An antibody against pantothenate kinase, substitution by substitution

The surface this antibody covers on pantothenate kinase from Aquificaceae combines a short helical stretch, rich in charged side chains, with neighboring strands and loops that offer hydrophobic ones. The binding effects described here are predicted from computed structures, and nothing is measured.

Target sequence: MKVYNKEDLSYKNIVVLEDGKPPEKIEVTEDIIKIYSSRKVFEIPAKSLRGKAILDRLNYQGELTQEIYI

Starting antibody Fv: VH: EVQLVESGGGVVQPGGSLRLSCAASGFTFSNYFMHWVRQAPGKGLEWVSVILDFGNTAYYADSVKGRFSISRDDSKNSLYLQMNSLRTEDTALYYCAKEDPKTLTSSGGFSTILDVWGQGTTVTVSS VL: QSVLTQPPSASGTPGQRVTISCSGSSSNIGYSGVNWYQQLPGTAPKLLIYSNNKRPSGVPDRFSGSKSGTSASLAISGLQSEDEADYYCAAEDSSLRVVFGGGTKLTVL

Folding the sequences together gives this model.
């Protein structure tokens, strides 16, 4: 299990649509991505279109200027 | 106010090529997954391809894999479909569609939501 | 042949309730939420239901959706003549593809 805390998510420009804010935490297992907003926890399969986009963003090491919505 | 306008359809012979375009307006194009969906005359909807919002990652239906290439130019708010080695079964009305990221819900669901569609561009492949 | 199975046609009279079924598998309907699209004659598809049972703004509440296991259902209550259209279910599958049902032509008699 890999855990991305708020510090780890800095400069990833990820926005949770539910609250309009960056996630507080993202937890990734082989099968499931858990996304923690200020109010709720969401689960999505790692093997999904949205799941792949989230993982690609988390793994990117370059400069990110565009927001992505989850 | 969100609009998608397809163009580039036409009549070609089998084995030919076409490049479809989709001009987007009314939203921040670079933030959204974009899809192509086609409909053969008198038939149902068939998903063709998606391009994600980051890294130009793309996925294809088996029926078009290796022949079609989806791409996007975020600076021009434009989506493209390069169609090579065209076959008669590729004859269809081709729609571009925008994905709505409302896929995450606290009830544990996710889905691919195509919330805005263009009116389509017609591709006819005949000899 | 579509991956998701729908009846090719359905019919009803004004005011009646009609249901349209959509049958799939654990790799699609059992994997993701189901969306429904309405296609009026000569027009592009329009999102009707998303995430199994949710309605976008502007869709009347007489349209409802449900899902159980690997099957989904669209219900139209208080059937009206303008509901005459083709209806498609869709899901994301576990292979990162979108799949559609074959469509159901609804006739209002």

Numbering runs sequentially along each chain, without an antibody numbering scheme. Each round alters the parent, the best design up to that point, and is compared with it.

Round 1. What does heavy-chain P101L do in CDR-H3? Prediction: affinity rises, and the variant becomes the parent. Proline rests against target L17 and Y69, while leucine keeps only Y69 in this model. The benefit may be indirect, with a less constrained loop settling differently: heavy-chain T103 gains a hydrogen bond to target R50, and heavy-chain L52 reaches target L49. Heavy-chain N31 loses its hydrogen bond to Y69, however, and heavy-chain D53 leaves target I68.

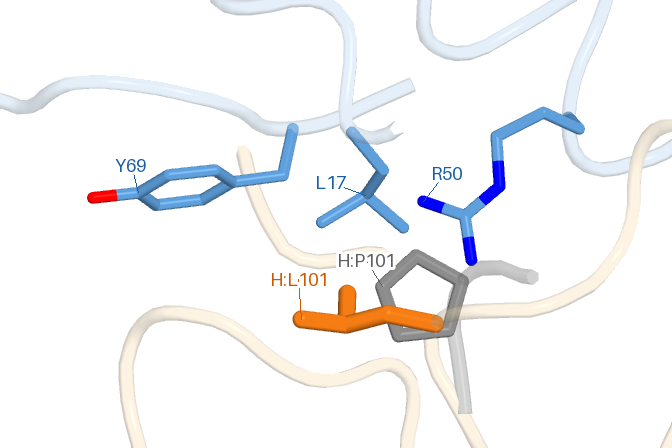
Heavy-chain P101L near target L17, R50 and Y69, with the old side chain gray, the new one orange and target residues blue. Dashes in these pictures mark polar contacts in a single prediction; a bond that most other predictions lack is treated as absent in the text.

Round 2. How does heavy-chain T112I + light-chain L96R fare? Prediction: the pair scores below the parent. Isoleucine turns a glancing contact with target L49 into real packing. Arginine retains leucine's contacts with target K47, S48, L49 and K52 and takes a hydrogen bond to the K47 backbone, while light-chain Y31 loses its own. Positive charge between two lysines may be costly, though neither substitution is tested alone.

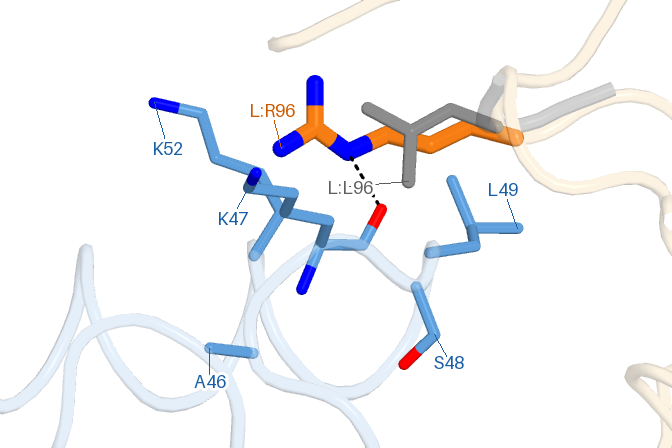
Light-chain L96R beside target A46, K47, S48, L49 and K52.

Round 3. What comes of heavy-chain S30H + heavy-chain F54I + light-chain L96N? Prediction: the calculation strongly disfavors the trio. Histidine adds packing on target Q66 and a hydrogen bond to the E67 backbone. Asparagine trades some of leucine's packing for hydrogen bonds to target K47 and K52. In CDR-H2, however, phenylalanine covers target D56, R57, Y60 and L64, and isoleucine reaches only R57. The new polar contacts apparently fail to offset the losses.

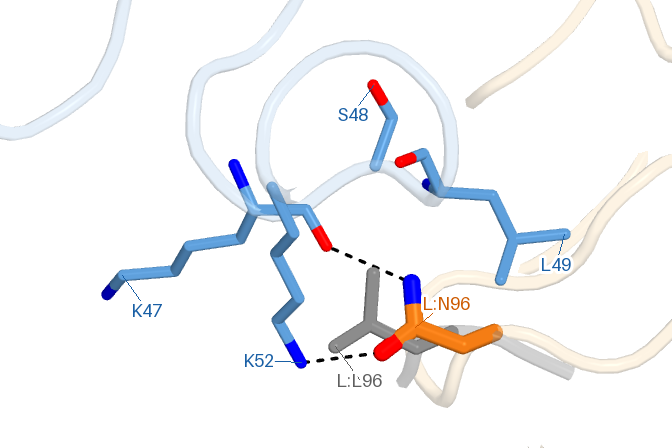
Light-chain L96N among target K47, S48, L49 and K52.

Round 4. And heavy-chain F54I by itself? Prediction: affinity drops sharply. Again only the contact with target R57 survives, so this substitution suffices for a large loss. A short, branched side chain seems unable to span the patch that the flat ring covers, even though both are hydrophobic.

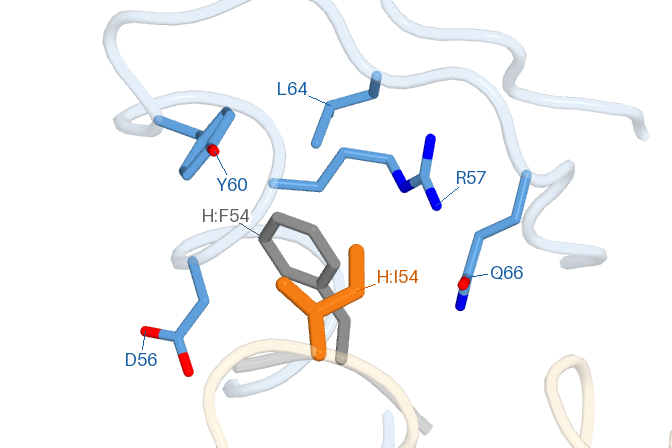
Heavy-chain F54I facing target D56, R57, Y60, L64 and Q66.

Round 5. Where does heavy-chain G108R + light-chain Y31E land? Prediction: below the parent. Glycine only grazes target E43, and arginine finds no lasting partner despite that nearby acid. In CDR-L1, tyrosine lies against target P45 and hydrogen-bonds to the K47 backbone, whereas glutamate does neither. Losing the ring is a plausible cost, but CDR-H3 also changes its contacts, gaining target F42 and E43 while losing a hydrogen bond to R50.

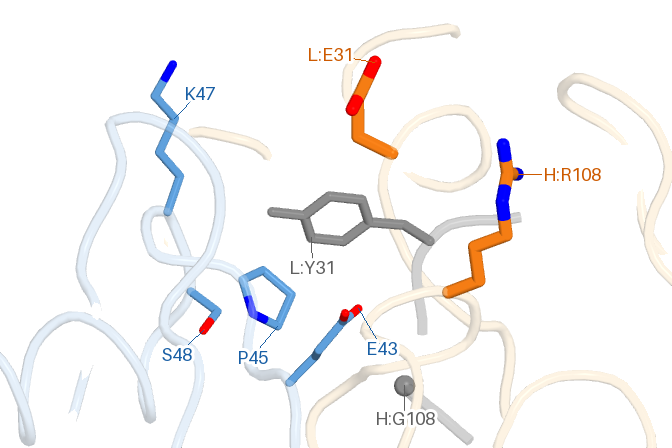
Light-chain Y31E and heavy-chain G108R with target E43, P45, K47 and S48.

Round 6. What happens with heavy-chain L52K + heavy-chain G108N + light-chain E92Q? Prediction: the variant scores far below the parent. Its placement on the target is too uncertain to read new contacts. In the parent, heavy-chain L52 nestles against target L49, K52 and A53, and light-chain E92 touches target S48 and L49 and hydrogen-bonds to the L49 backbone. Adding a lysine and removing an acid could suit this basic helix poorly, but that remains a guess.

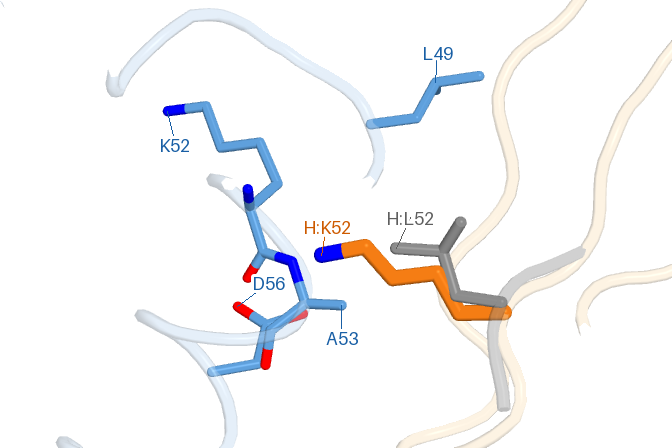
Heavy-chain L52K, laid onto the parent's pose, near target L49, K52, A53 and D56.

Round 7. What is the effect of heavy-chain N31Q in CDR-H1? Prediction: affinity is essentially unchanged, and the parent stays. Both amides lie against target Y69, so the extra methylene seems to be tolerated without adding anything useful.

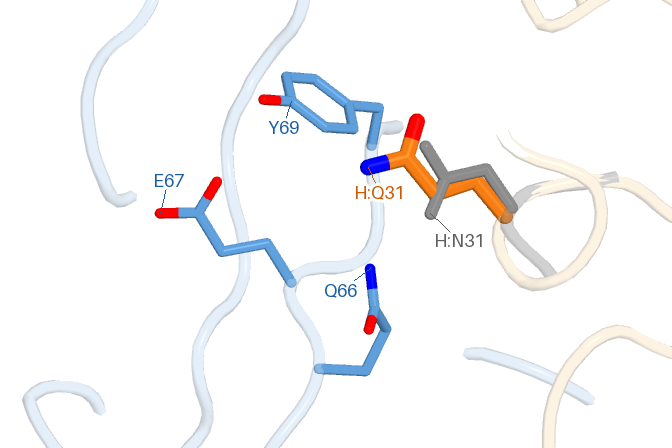
Heavy-chain N31Q beside target Q66, E67 and Y69.

Round 8. How about heavy-chain F33L + D100N? Prediction: the calculation disfavors the pair. Phenylalanine in CDR-H1 spans target L49, R50 and A53, while leucine holds only L49. Position 100 goes from brushing R50 to hydrogen-bonding it through the backbone. Reduced coverage of the helix may outweigh that bond, although the lost negative charge could also matter.

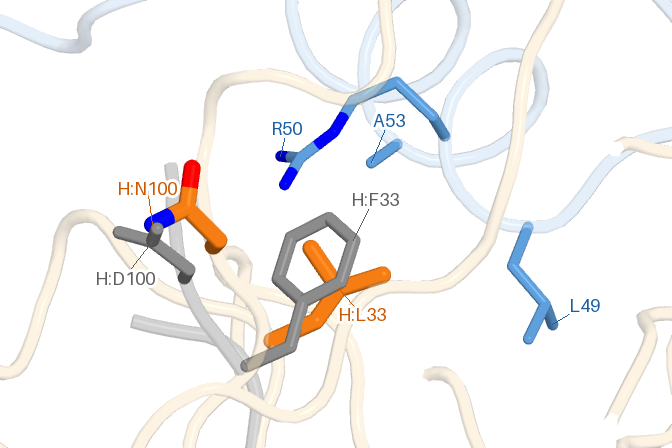
Heavy-chain F33L and D100N against target L49, R50 and A53.

Round 9. What does heavy-chain F33Y bring? Prediction: a steep fall in affinity. Tyrosine hydrogen-bonds to target R50 and still touches R50 and A53, but it loses L49. Light-chain L96 also loses contact with target K52. The site appears too closely fitted to take a hydroxyl without disturbing the packing.

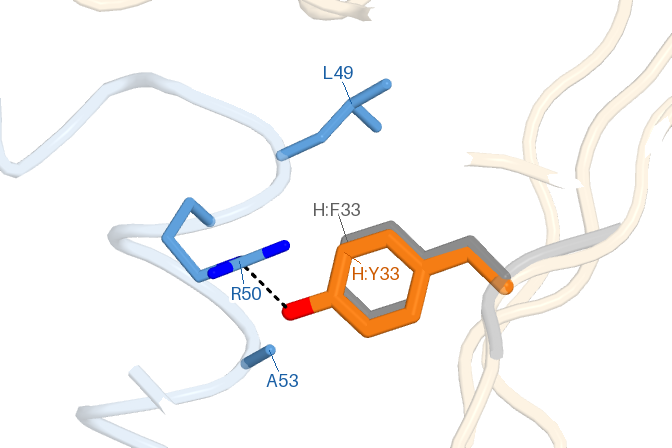
Heavy-chain F33Y with target L49, R50 and A53.

Round 10. How does heavy-chain L104Q compare? Prediction: it scores below the parent. Leucine in CDR-H3 sits on target F42, I44 and I70, a hydrophobic patch on the strands. Glutamine merely skims E43 and I44, and heavy-chain F110 loses I44 as well. A polar amide is probably a poor match for this greasy surface.

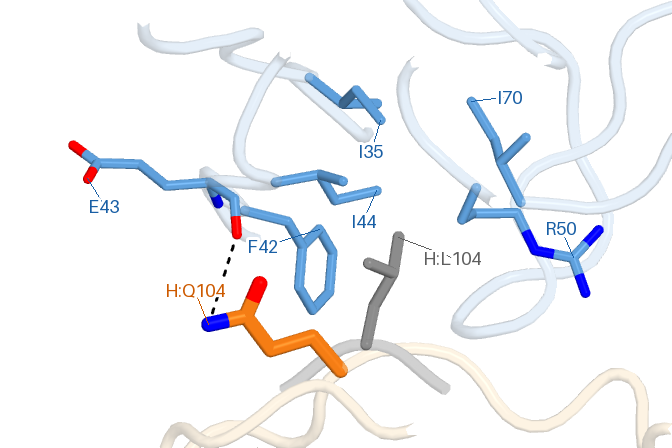
Heavy-chain L104Q near target I35, F42, E43, I44, R50 and I70.

Round 11. What follows from heavy-chain T112Y? Prediction: it is heavily disfavored by the calculation. Threonine has only a slight contact with target L49, and tyrosine makes no consistent contact at all. Heavy-chain F110 loses target I44, and light-chain L96 loses target K52, suggesting that the bulky ring unsettles neighboring loops.

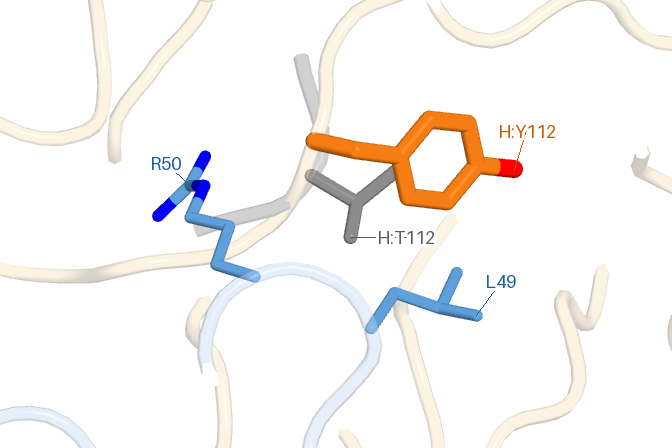
Heavy-chain T112Y near target L49 and R50.

Round 12. What about heavy-chain L104F + light-chain S94N? Prediction: the pair scores above the parent and replaces it. Phenylalanine keeps target F42 and I44 and exchanges I70 for I35, while heavy-chain T103 gains packing against target R50. Light-chain position 94 only grazes target K47, before and after. An aromatic ring on the hydrophobic patch is the likelier explanation, though the two effects are not separated.

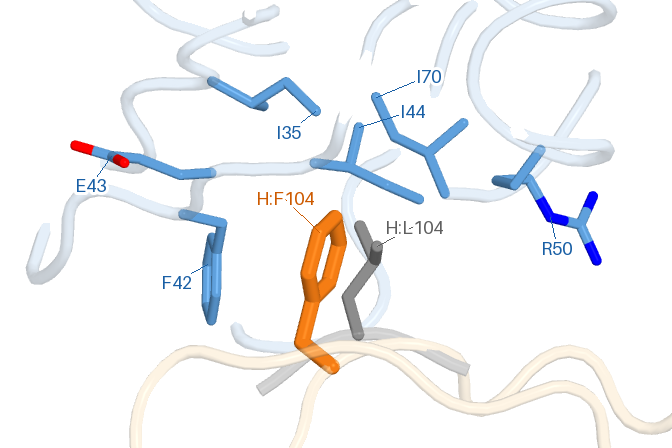
Heavy-chain L104F with target I35, F42, E43, I44, R50 and I70.

Round 13. How does heavy-chain D53E + G55R + E99Q turn out? Prediction: affinity rises, and all three pass into the new parent. In CDR-H2, E53 lies against target I68, and R55 reaches target Y60, where glycine has no stable contact. Yet the salt bridges from heavy-chain D53 and E99 to target R50 both disappear, with Q99 only brushing L49 and R50. New packing may compensate, but the contacts do not fully explain the gain or assign it to one substitution.

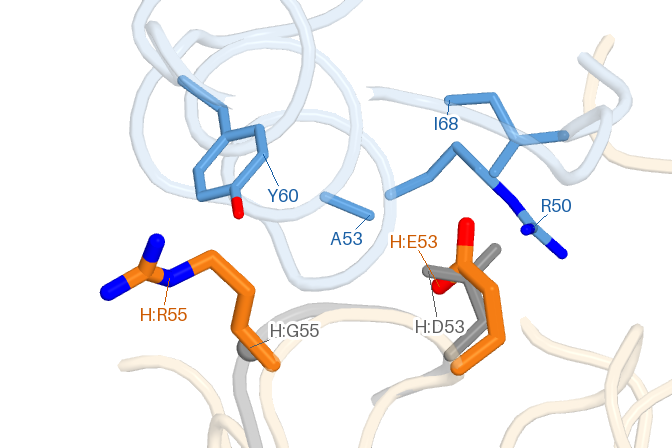
Heavy-chain D53E and G55R with target R50, A53, Y60 and I68.

Round 14. What results from heavy-chain E53V + light-chain L96Y? Prediction: a score far below the parent's. Valine loses glutamate's contact with target I68, while tyrosine touches the same target stretch as leucine, K47 to L49 plus K52. Despite some gains elsewhere, heavy-chain L101 leaves target Y69 and heavy-chain T103 lets go of target R50. These shifts may contribute, and either substitution could be responsible.

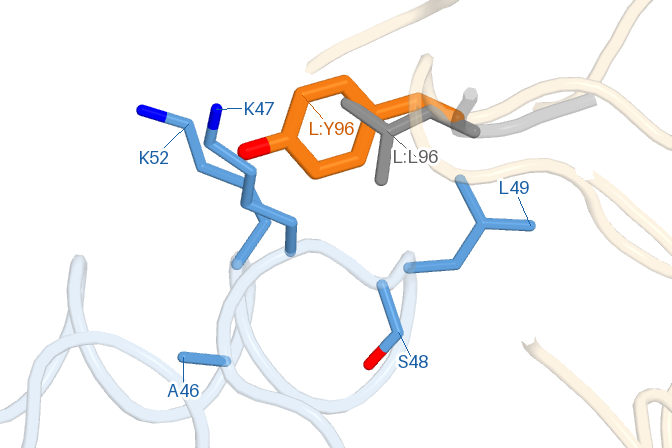
Light-chain L96Y beside target A46, K47, S48, L49 and K52.

Round 15. How does heavy-chain F33N + T57S perform? Prediction: affinity falls steeply. Asparagine only skims target L49 and A53, giving up the ring's broad hold on the helix. Serine keeps a hydroxyl but loses threonine's hydrogen bond to target D56. Both losses plausibly count.

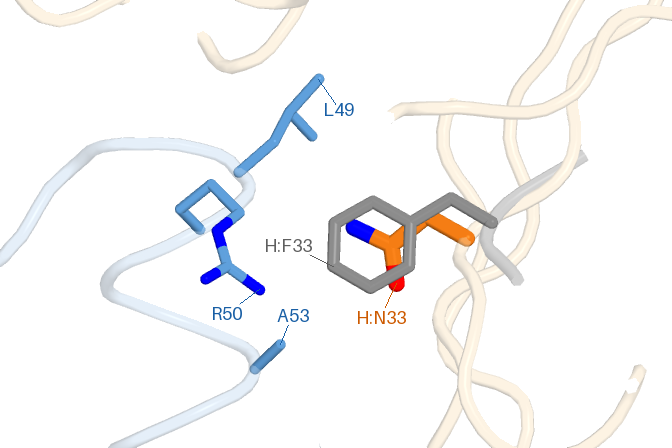
Heavy-chain F33N facing target L49, R50 and A53.

The best design overall comes from round 13. It carries heavy-chain D53E + G55R + E99Q + P101L + L104F and light-chain S94N. Its predicted affinity is far above that of the starting antibody, and its interface is modelled with confidence.

Final sequence: VH: EVQLVESGGGVVQPGGSLRLSCAASGFTFSNYFMHWVRQAPGKGLEWVSVILEFRNTAYYADSVKGRFSISRDDSKNSLYLQMNSLRTEDTALYYCAKQDLKTFTSSGGFSTILDVWGQGTTVTVSS VL: QSVLTQPPSASGTPGQRVTISCSGSSSNIGYSGVNWYQQLPGTAPKLLIYSNNKRPSGVPDRFSGSKSGTSASLAISGLQSEDEADYYCAAEDNSLRVVFGGGTKLTVL

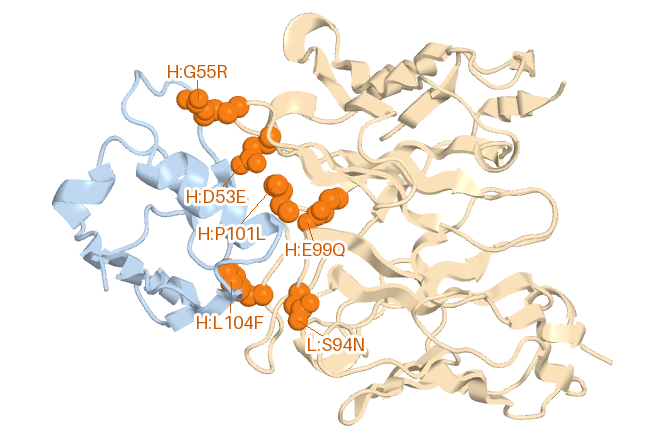
The final complex, with the target pale blue, the binder pale orange and side chains that differ from the start shown as orange spheres.

What does this target want from a binder? The predictions favor broad nonpolar coverage. Heavy-chain F33 covers target L49, R50 and A53, and heavy-chain F54 covers target D56, R57, Y60 and L64. No replacement tried preserves either ring's coverage. Heavy-chain position 104 suits a hydrophobic side chain, with phenylalanine over target I35, F42 and I44 in the best design, and leucine is favored over proline at heavy-chain 101, beside target Y69.

Around these, the calculation supports keeping heavy-chain L52 and T57 and light-chain Y31, E92 and L96, although each is changed only in combination. The long side chains of heavy-chain E53 and R55 extend the interface to target I68 and Y60.

The predictions argue against tyrosine at heavy-chain 33 or 112, isoleucine at heavy-chain 54 and glutamine at heavy-chain 104. They also discourage trading packing for polar contacts: several lower-scoring variants gain hydrogen bonds, while the best design gives up two salt bridges to target R50.